# Designing a nanobody against a Rhizobium etli GFA protein

The target was a GFA family glutathione-dependent formaldehyde-activating protein from Rhizobium etli. Every structure and binding outcome described here was a prediction, with no affinity measurement behind it.

Target sequence: MRRRSGSCLCGAVAYSVEGEPLRVGLCHCADCRKSSGSAFVFFAVWPRPAFSHTGQIATFAGRSFCPACGGRLFCLQEETVEIRLGSLDSPPTDLEPTYELWIKRREAWLRELPGAKQYAEDVN

Starting nanobody: EVKLVESGGGLVQPGGSLRLSCAASGSLSSLEAVGWYRQTPGKQRDLVADIFGDDLIYYGDSVKGRFTISRDNTKNTVYLQMNSLKPEDTAVYYCYGLSSDHKYYWGQGTQVTVSS

Modelled complex:
């Protein structure tokens, strides 16, 4: 199985995911912008059993980060984990988004990704 | 609230087929994902297949090409057509739904047993 690893900037928190993700997306919502400091978040979702991590994390509103350096890494859910792909160790990735959420908040200079499903807000 | 009820499980020989159905009491279109997990004794649940959003479909590697997920919103039902069944497909199959606030809804499960 393919294995991918990621970490925060200081290295105190590290994680791995095994196998291919369930889905890959971009989110332009205000919360993703504020929690990342970026105009959007590039993320993918894995099953929880495929995920492991080391190091102390802190969490706010489901978003886990390194308390030492502030690195924003993943969101743990009941059956899945959402990985913030900017934290993967080996850019560029071989992962390509298949959908975009909250495109009503997308910056005007960003073009929609060809072939990706476009959602004005969350998926309904 | 969404209530999910599975049917269609049973005993089948290797190479056979089964079709699972999942009837919902709430609207399936209000869920961001619907689909099927399976669980064998002593293991964690595996995602078999789901539909995310309108038509973004995922299949687990072990079932690709053999299983087909579909949804009929007018009947409020999700289906899993399982072809070319193998003994390793033996498990309890659970219908699931996921709401936008990350809440999971689970059916009670239906047993699928593939043995000669």

Numbering is sequential along each chain and follows no antibody scheme. Residues belong to the nanobody unless marked as the target's.

The starting design engaged the target with its CDR loops and its framework. In CDR2, F52 lay against target R23, Y99 and V123, L56 met target Y99, Y58 rested on target L22, and D55 formed a salt bridge with target K117. E32 of CDR1 touched target V123. In CDR3, H102 sat against target Q77, and Y104 against target E78 and E79. From the framework, Y37 and W106 reached target E79, Q44 met target P49, and L47 leaned on target L22.

1. The swap G53→N, in CDR2, was predicted to impair binding severely. The glycine had only grazed target Y119 and V123, yet with asparagine the nanobody could not be placed reliably. Glycine fits tight spaces and allows unusual backbone angles, and either property may have mattered here.

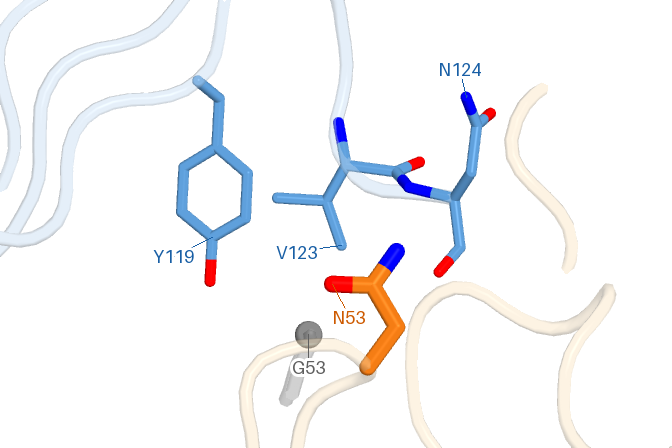
G53→N overlaid on the earlier pose near target Y119, V123 and N124, with the old side chain gray, the new one orange and target residues blue. Throughout, dashed lines are the polar contacts of just the one model drawn; a bond that most other predictions lack is treated as absent in the text.

2. The candidate G53→I + L56→S + Y104→F ranked far worse than the starting design. It gave no dependable model of the complex. Serine offered less surface where leucine had met target Y99, and phenylalanine lacked the hydroxyl of the ring beside target E78 and E79, but losing G53 may have been enough.

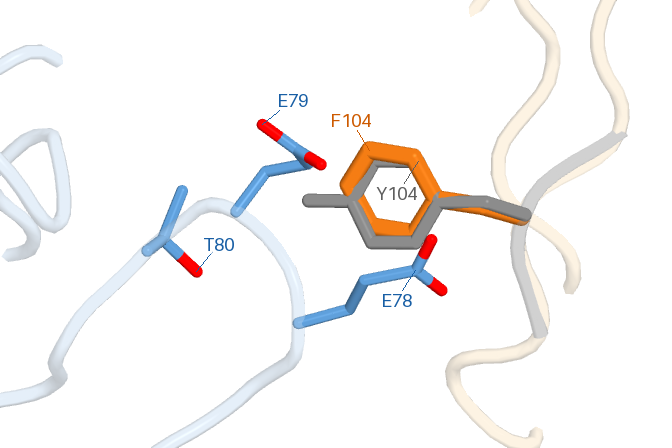
Y104→F overlaid on the earlier pose, with target E78, E79 and T80.

3. With H102→K + Y104→W, both in CDR3, predicted binding was improved. Lysine kept histidine's contact with target Q77, while tryptophan still covered target E78 and E79 and extended to target T80. The broader ring may have packed better, and a positive charge may have suited this acidic stretch, although neither swap was tested alone. This candidate became the incumbent, the design on which further swaps were made.

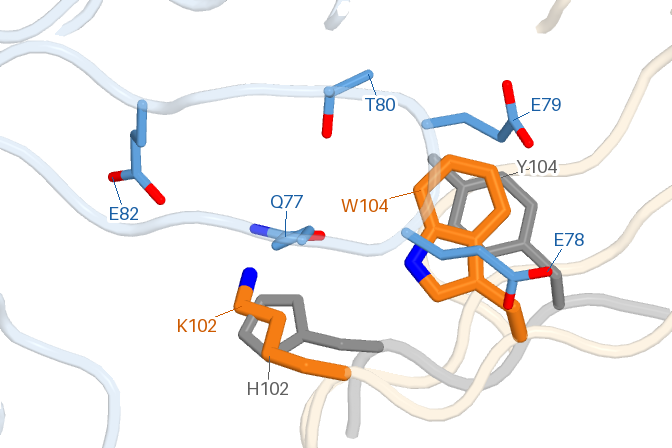
H102→K + Y104→W beside target Q77, E78, E79 and T80.

4. Combining S29→L + L56→I + L98→E gave a better predicted binder. In CDR3, L98 had only brushed target Q77, whereas E98 formed a salt bridge with target R23, as D50 now did too. Position 29 in CDR1 went from a faint touch to a backbone hydrogen bond with target N124, and I56 stayed on target Y99. Y37, Q44 and W104 lost their contacts with target E79, P49 and E78, respectively. Pairing acids with the arginine plausibly outweighed those losses, and all three swaps were carried forward.

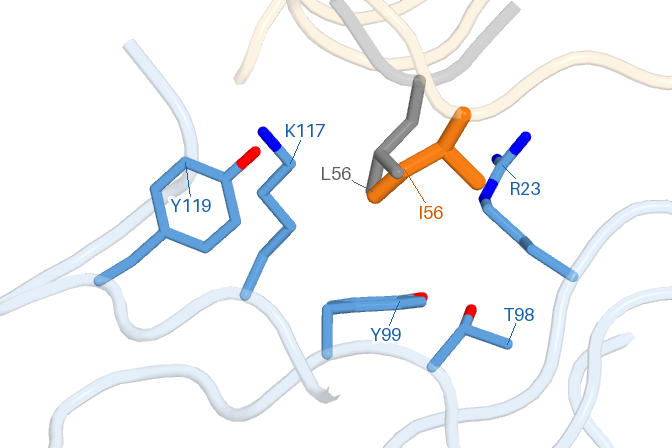
L56→I among target R23, T98, Y99, K117 and Y119.

5. The CDR2 pair D50→S + Y58→D was expected to reduce affinity sharply. Serine gave up the salt bridge to target R23, and aspartate hardly reached target P21 and L22, where the tyrosine ring had rested. K102 also ended up near the like-charged target R23, and W106 left target E79. Lost charge pairing and lost nonpolar packing probably both contributed.

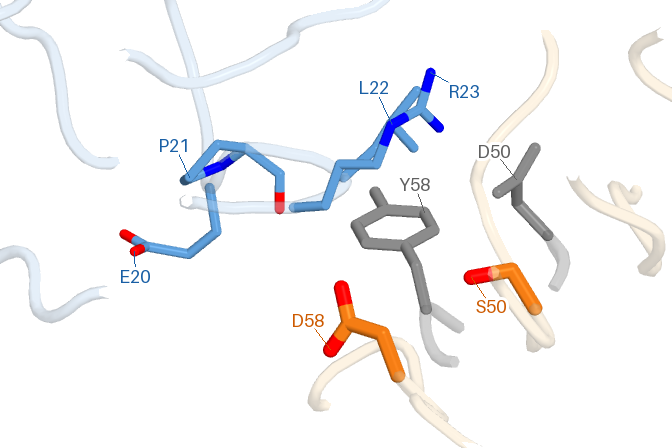
D50→S + Y58→D with target E20, P21, L22 and R23.

6. Predicted binding was greatly reduced by D50→V + F52→M + D55→Q. These swaps removed the acids paired with target R23 and K117, along with the ring lying on target R23, Y99 and V123. No trustworthy arrangement of the complex emerged, and the damage could not be assigned to any one swap.

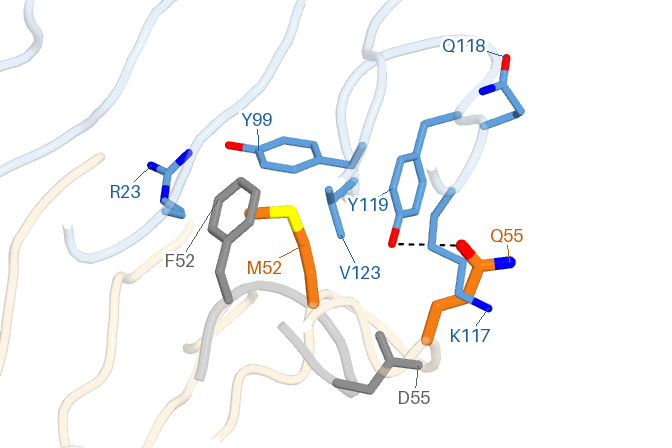
F52→M + D55→Q with target R23, Y99, K117 and V123.

7. D50→G + G53→S + Y58→D made a much poorer predicted binder. Its position on the target was uncertain, so no new contacts could be read. It lacked the acid facing target R23, the glycine near target V123 and N124, and the ring over target P21 and L22, any of which might have mattered.

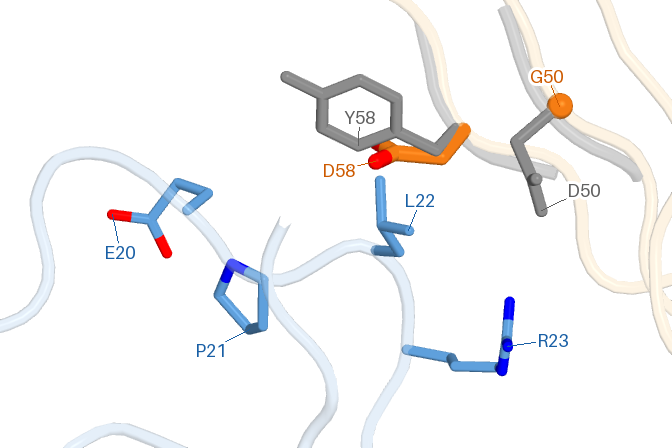
D50→G + Y58→D overlaid on the earlier pose, near target P21, L22 and R23.

8. The single CDR1 swap L31→F was predicted to improve binding. The contacts did not explain why: L31 had made a backbone hydrogen bond to target N124, while F31 only skimmed that residue. The candidate became the new incumbent.

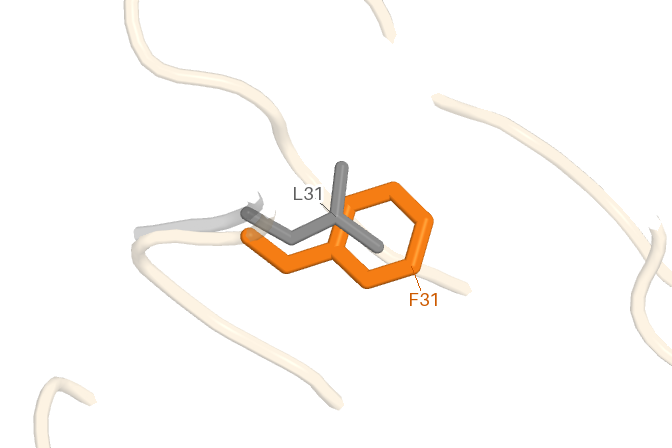
L31→F, with no target residue near enough to be drawn.

9. L29→Y + Y58→L ranked worse than that incumbent. Position 29 was only in glancing contact with target N124, before and after. L58 held on to target L22 but no longer covered target P21, and both R45's salt bridge and W106's packing with target E79 disappeared. New contacts from D50 and W104 to target L22 apparently did not compensate.

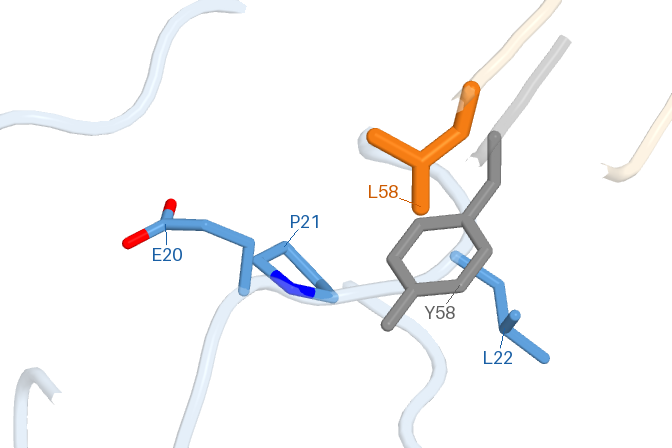
Y58→L beside target E20, P21 and L22.

10. The swaps F31→Y + D54→F + Y58→A were expected to reduce affinity. Y31 regained a backbone hydrogen bond to target N124, while F54 found no lasting partner where aspartate had brushed target K117. Alanine at 58, like leucine, met target L22 but missed target P21. Aromatic rings often stack well on proline, which may explain why candidates keeping Y58 were favored.

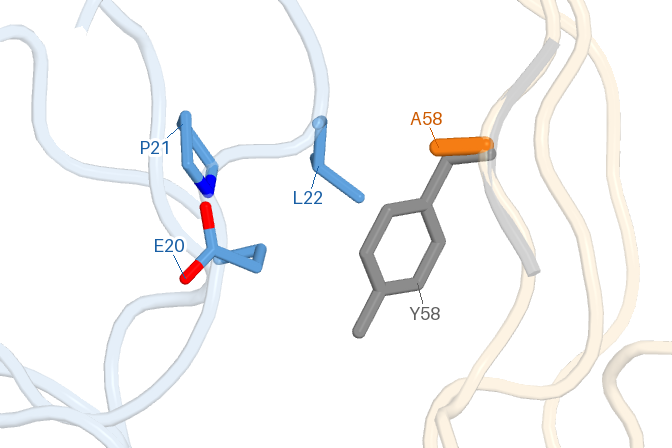
Y58→A beside target E20, P21 and L22.

11. On its own, F52→D greatly reduced predicted binding. The phenyl ring had spanned target R23, Y99 and V123, and with aspartate the complex could not be modelled with confidence. An acid might seem a natural partner for arginine, but this spot appeared to need a broad, mostly nonpolar surface.

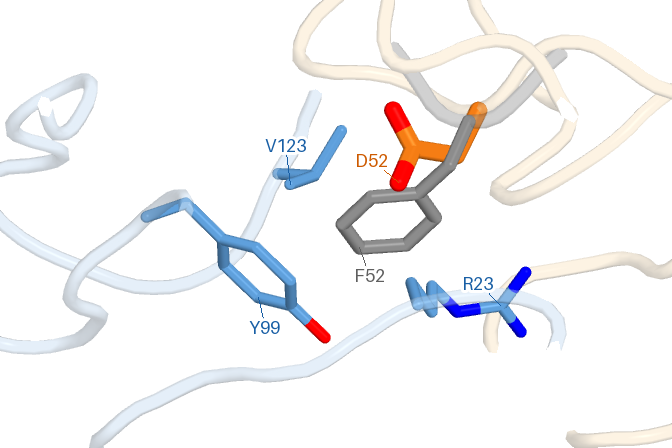
F52→D overlaid on the earlier pose, with target R23, Y99 and V123.

12. The candidate F31→I + G53→V + D55→H ranked far worse. It had no reliable placement on the target. Besides replacing the helpful F31 and the acid paired with target K117, it put a branched side chain where glycine had sat close to target Y119 and V123.

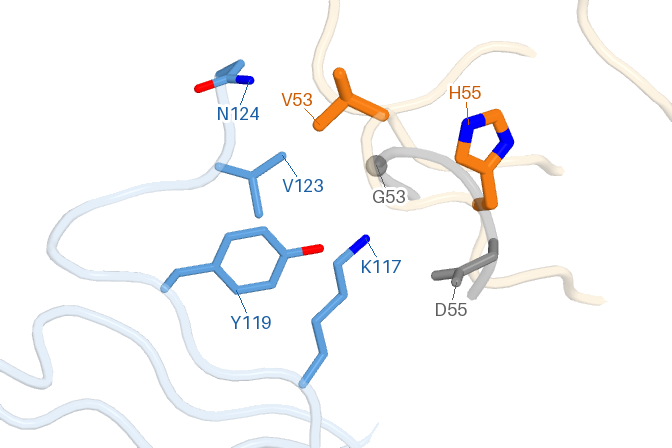
G53→V + D55→H overlaid on the earlier pose, near target K117, Y119 and V123.

13. G53→L was predicted to impair binding heavily. Glycine's light touch on target Y119 and V123 again gave way to an uncertain complex. Since polar asparagine and nonpolar leucine each had this effect alone, the likely problem was space or backbone shape, whatever the side chain's polarity.

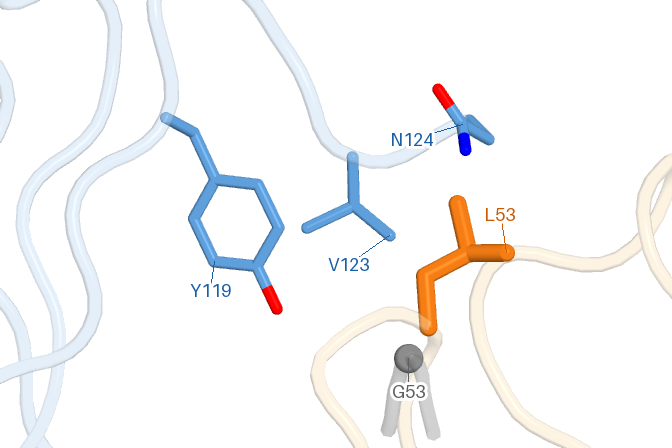
G53→L overlaid on the earlier pose, near target Y119, V123 and N124.

14. After E32→L + F52→Y + D55→A, predicted binding was essentially unchanged. L32 stayed on target V123 and removed a negative charge from beside target D122, and Y52 kept the ring's contacts with target R23, Y99 and V123. A55 lost the salt bridge to target K117, while D54 gained a hydrogen bond to target Y119. Gains and losses may have cancelled, or each may have been small. The incumbent was retained.

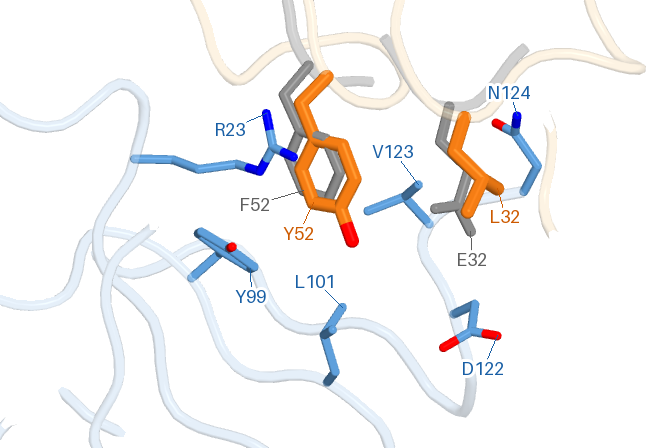
E32→L + F52→Y with target R23, Y99, D122 and V123.

15. D50→G + D54→T yielded a far poorer predicted binder. Glycine made no stable contact in place of the salt bridge to target R23, and E98 lost its own bridge to that arginine. Position 54 merely traded a slight touch on target K117 for one on target N124. Y58 and W104 slipped off target P21 and T80, respectively, and added contacts from Y37 to target E79 and from D55 to target K117 did not make up the difference. Losing D50 was the likelier cause.

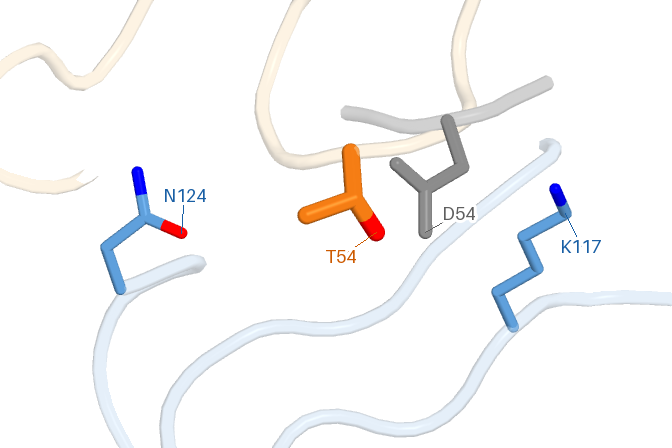
D54→T with target K117 and N124.

16. E98→L + K102→H, which restored two starting residues in CDR3, was expected to reduce affinity substantially. Histidine lay on target Q77 as lysine had, but L98 only grazed that residue, and the salt bridges to target R23 from both E98 and D50 vanished. Y58 also left target P21, although Y37 and Q44 recovered their original contacts. Together with candidate 15, this suggested that the two acids held the arginine cooperatively.

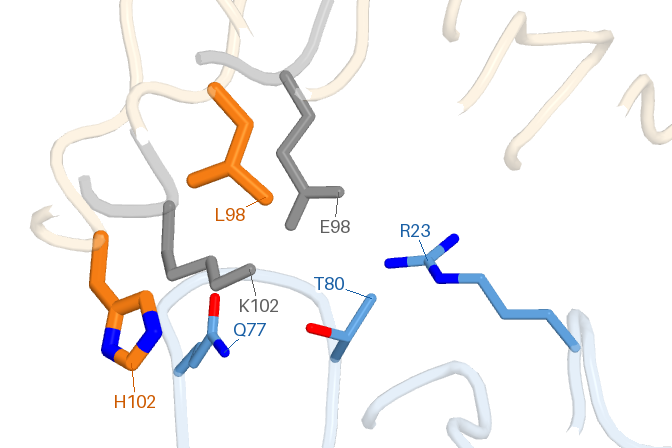
E98→L + K102→H with target R23, Q77 and T80.

The best design overall was candidate 8, carrying S29→L + L31→F + L56→I + L98→E + H102→K + Y104→W. It ranked far better than the start, and its interface was predicted with confidence.

Final nanobody: EVKLVESGGGLVQPGGSLRLSCAASGSLLSFEAVGWYRQTPGKQRDLVADIFGDDIIYYGDSVKGRFTISRDNTKNTVYLQMNSLKPEDTAVYYCYGESSDKKWYWGQGTQVTVSS

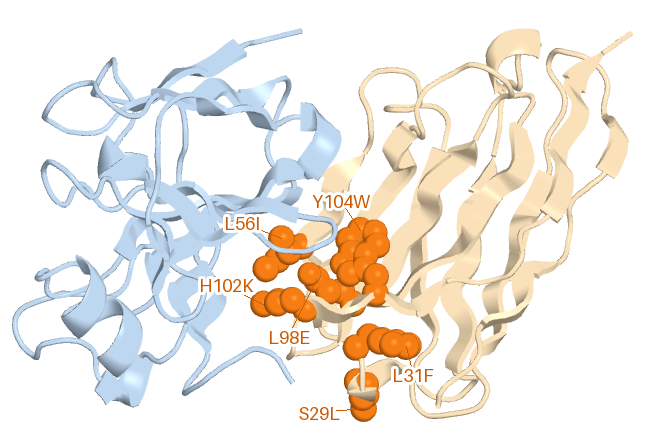
The final complex, with the target pale blue, the nanobody pale orange and side chains that differ from the start as orange spheres.

For this target, the predictions favored acids at 50 and 98 around target R23, an aromatic ring at 52 across target R23, Y99 and V123, and glycine at 53. They also favored tyrosine at 58 over target P21 and L22, with nonpolar support from L47 on target L22 and P47 and from I56 on target Y99. Along target Q77 to T80, K102 and W104 were preferred as a pair, with framework R45 and W106 engaging target E79. Phenylalanine at 31 improved predicted binding for no reason evident in the contacts, while the salt bridge from D55 to target K117 was dispensable in at least one combination.

The changes to avoid, by the same predictions, were adding a side chain at 53, putting an acid in place of the ring at 52, removing either acid facing target R23, and shrinking Y58. The first two lessons rested on single swaps, whereas the last two were inferred from swaps made in combination.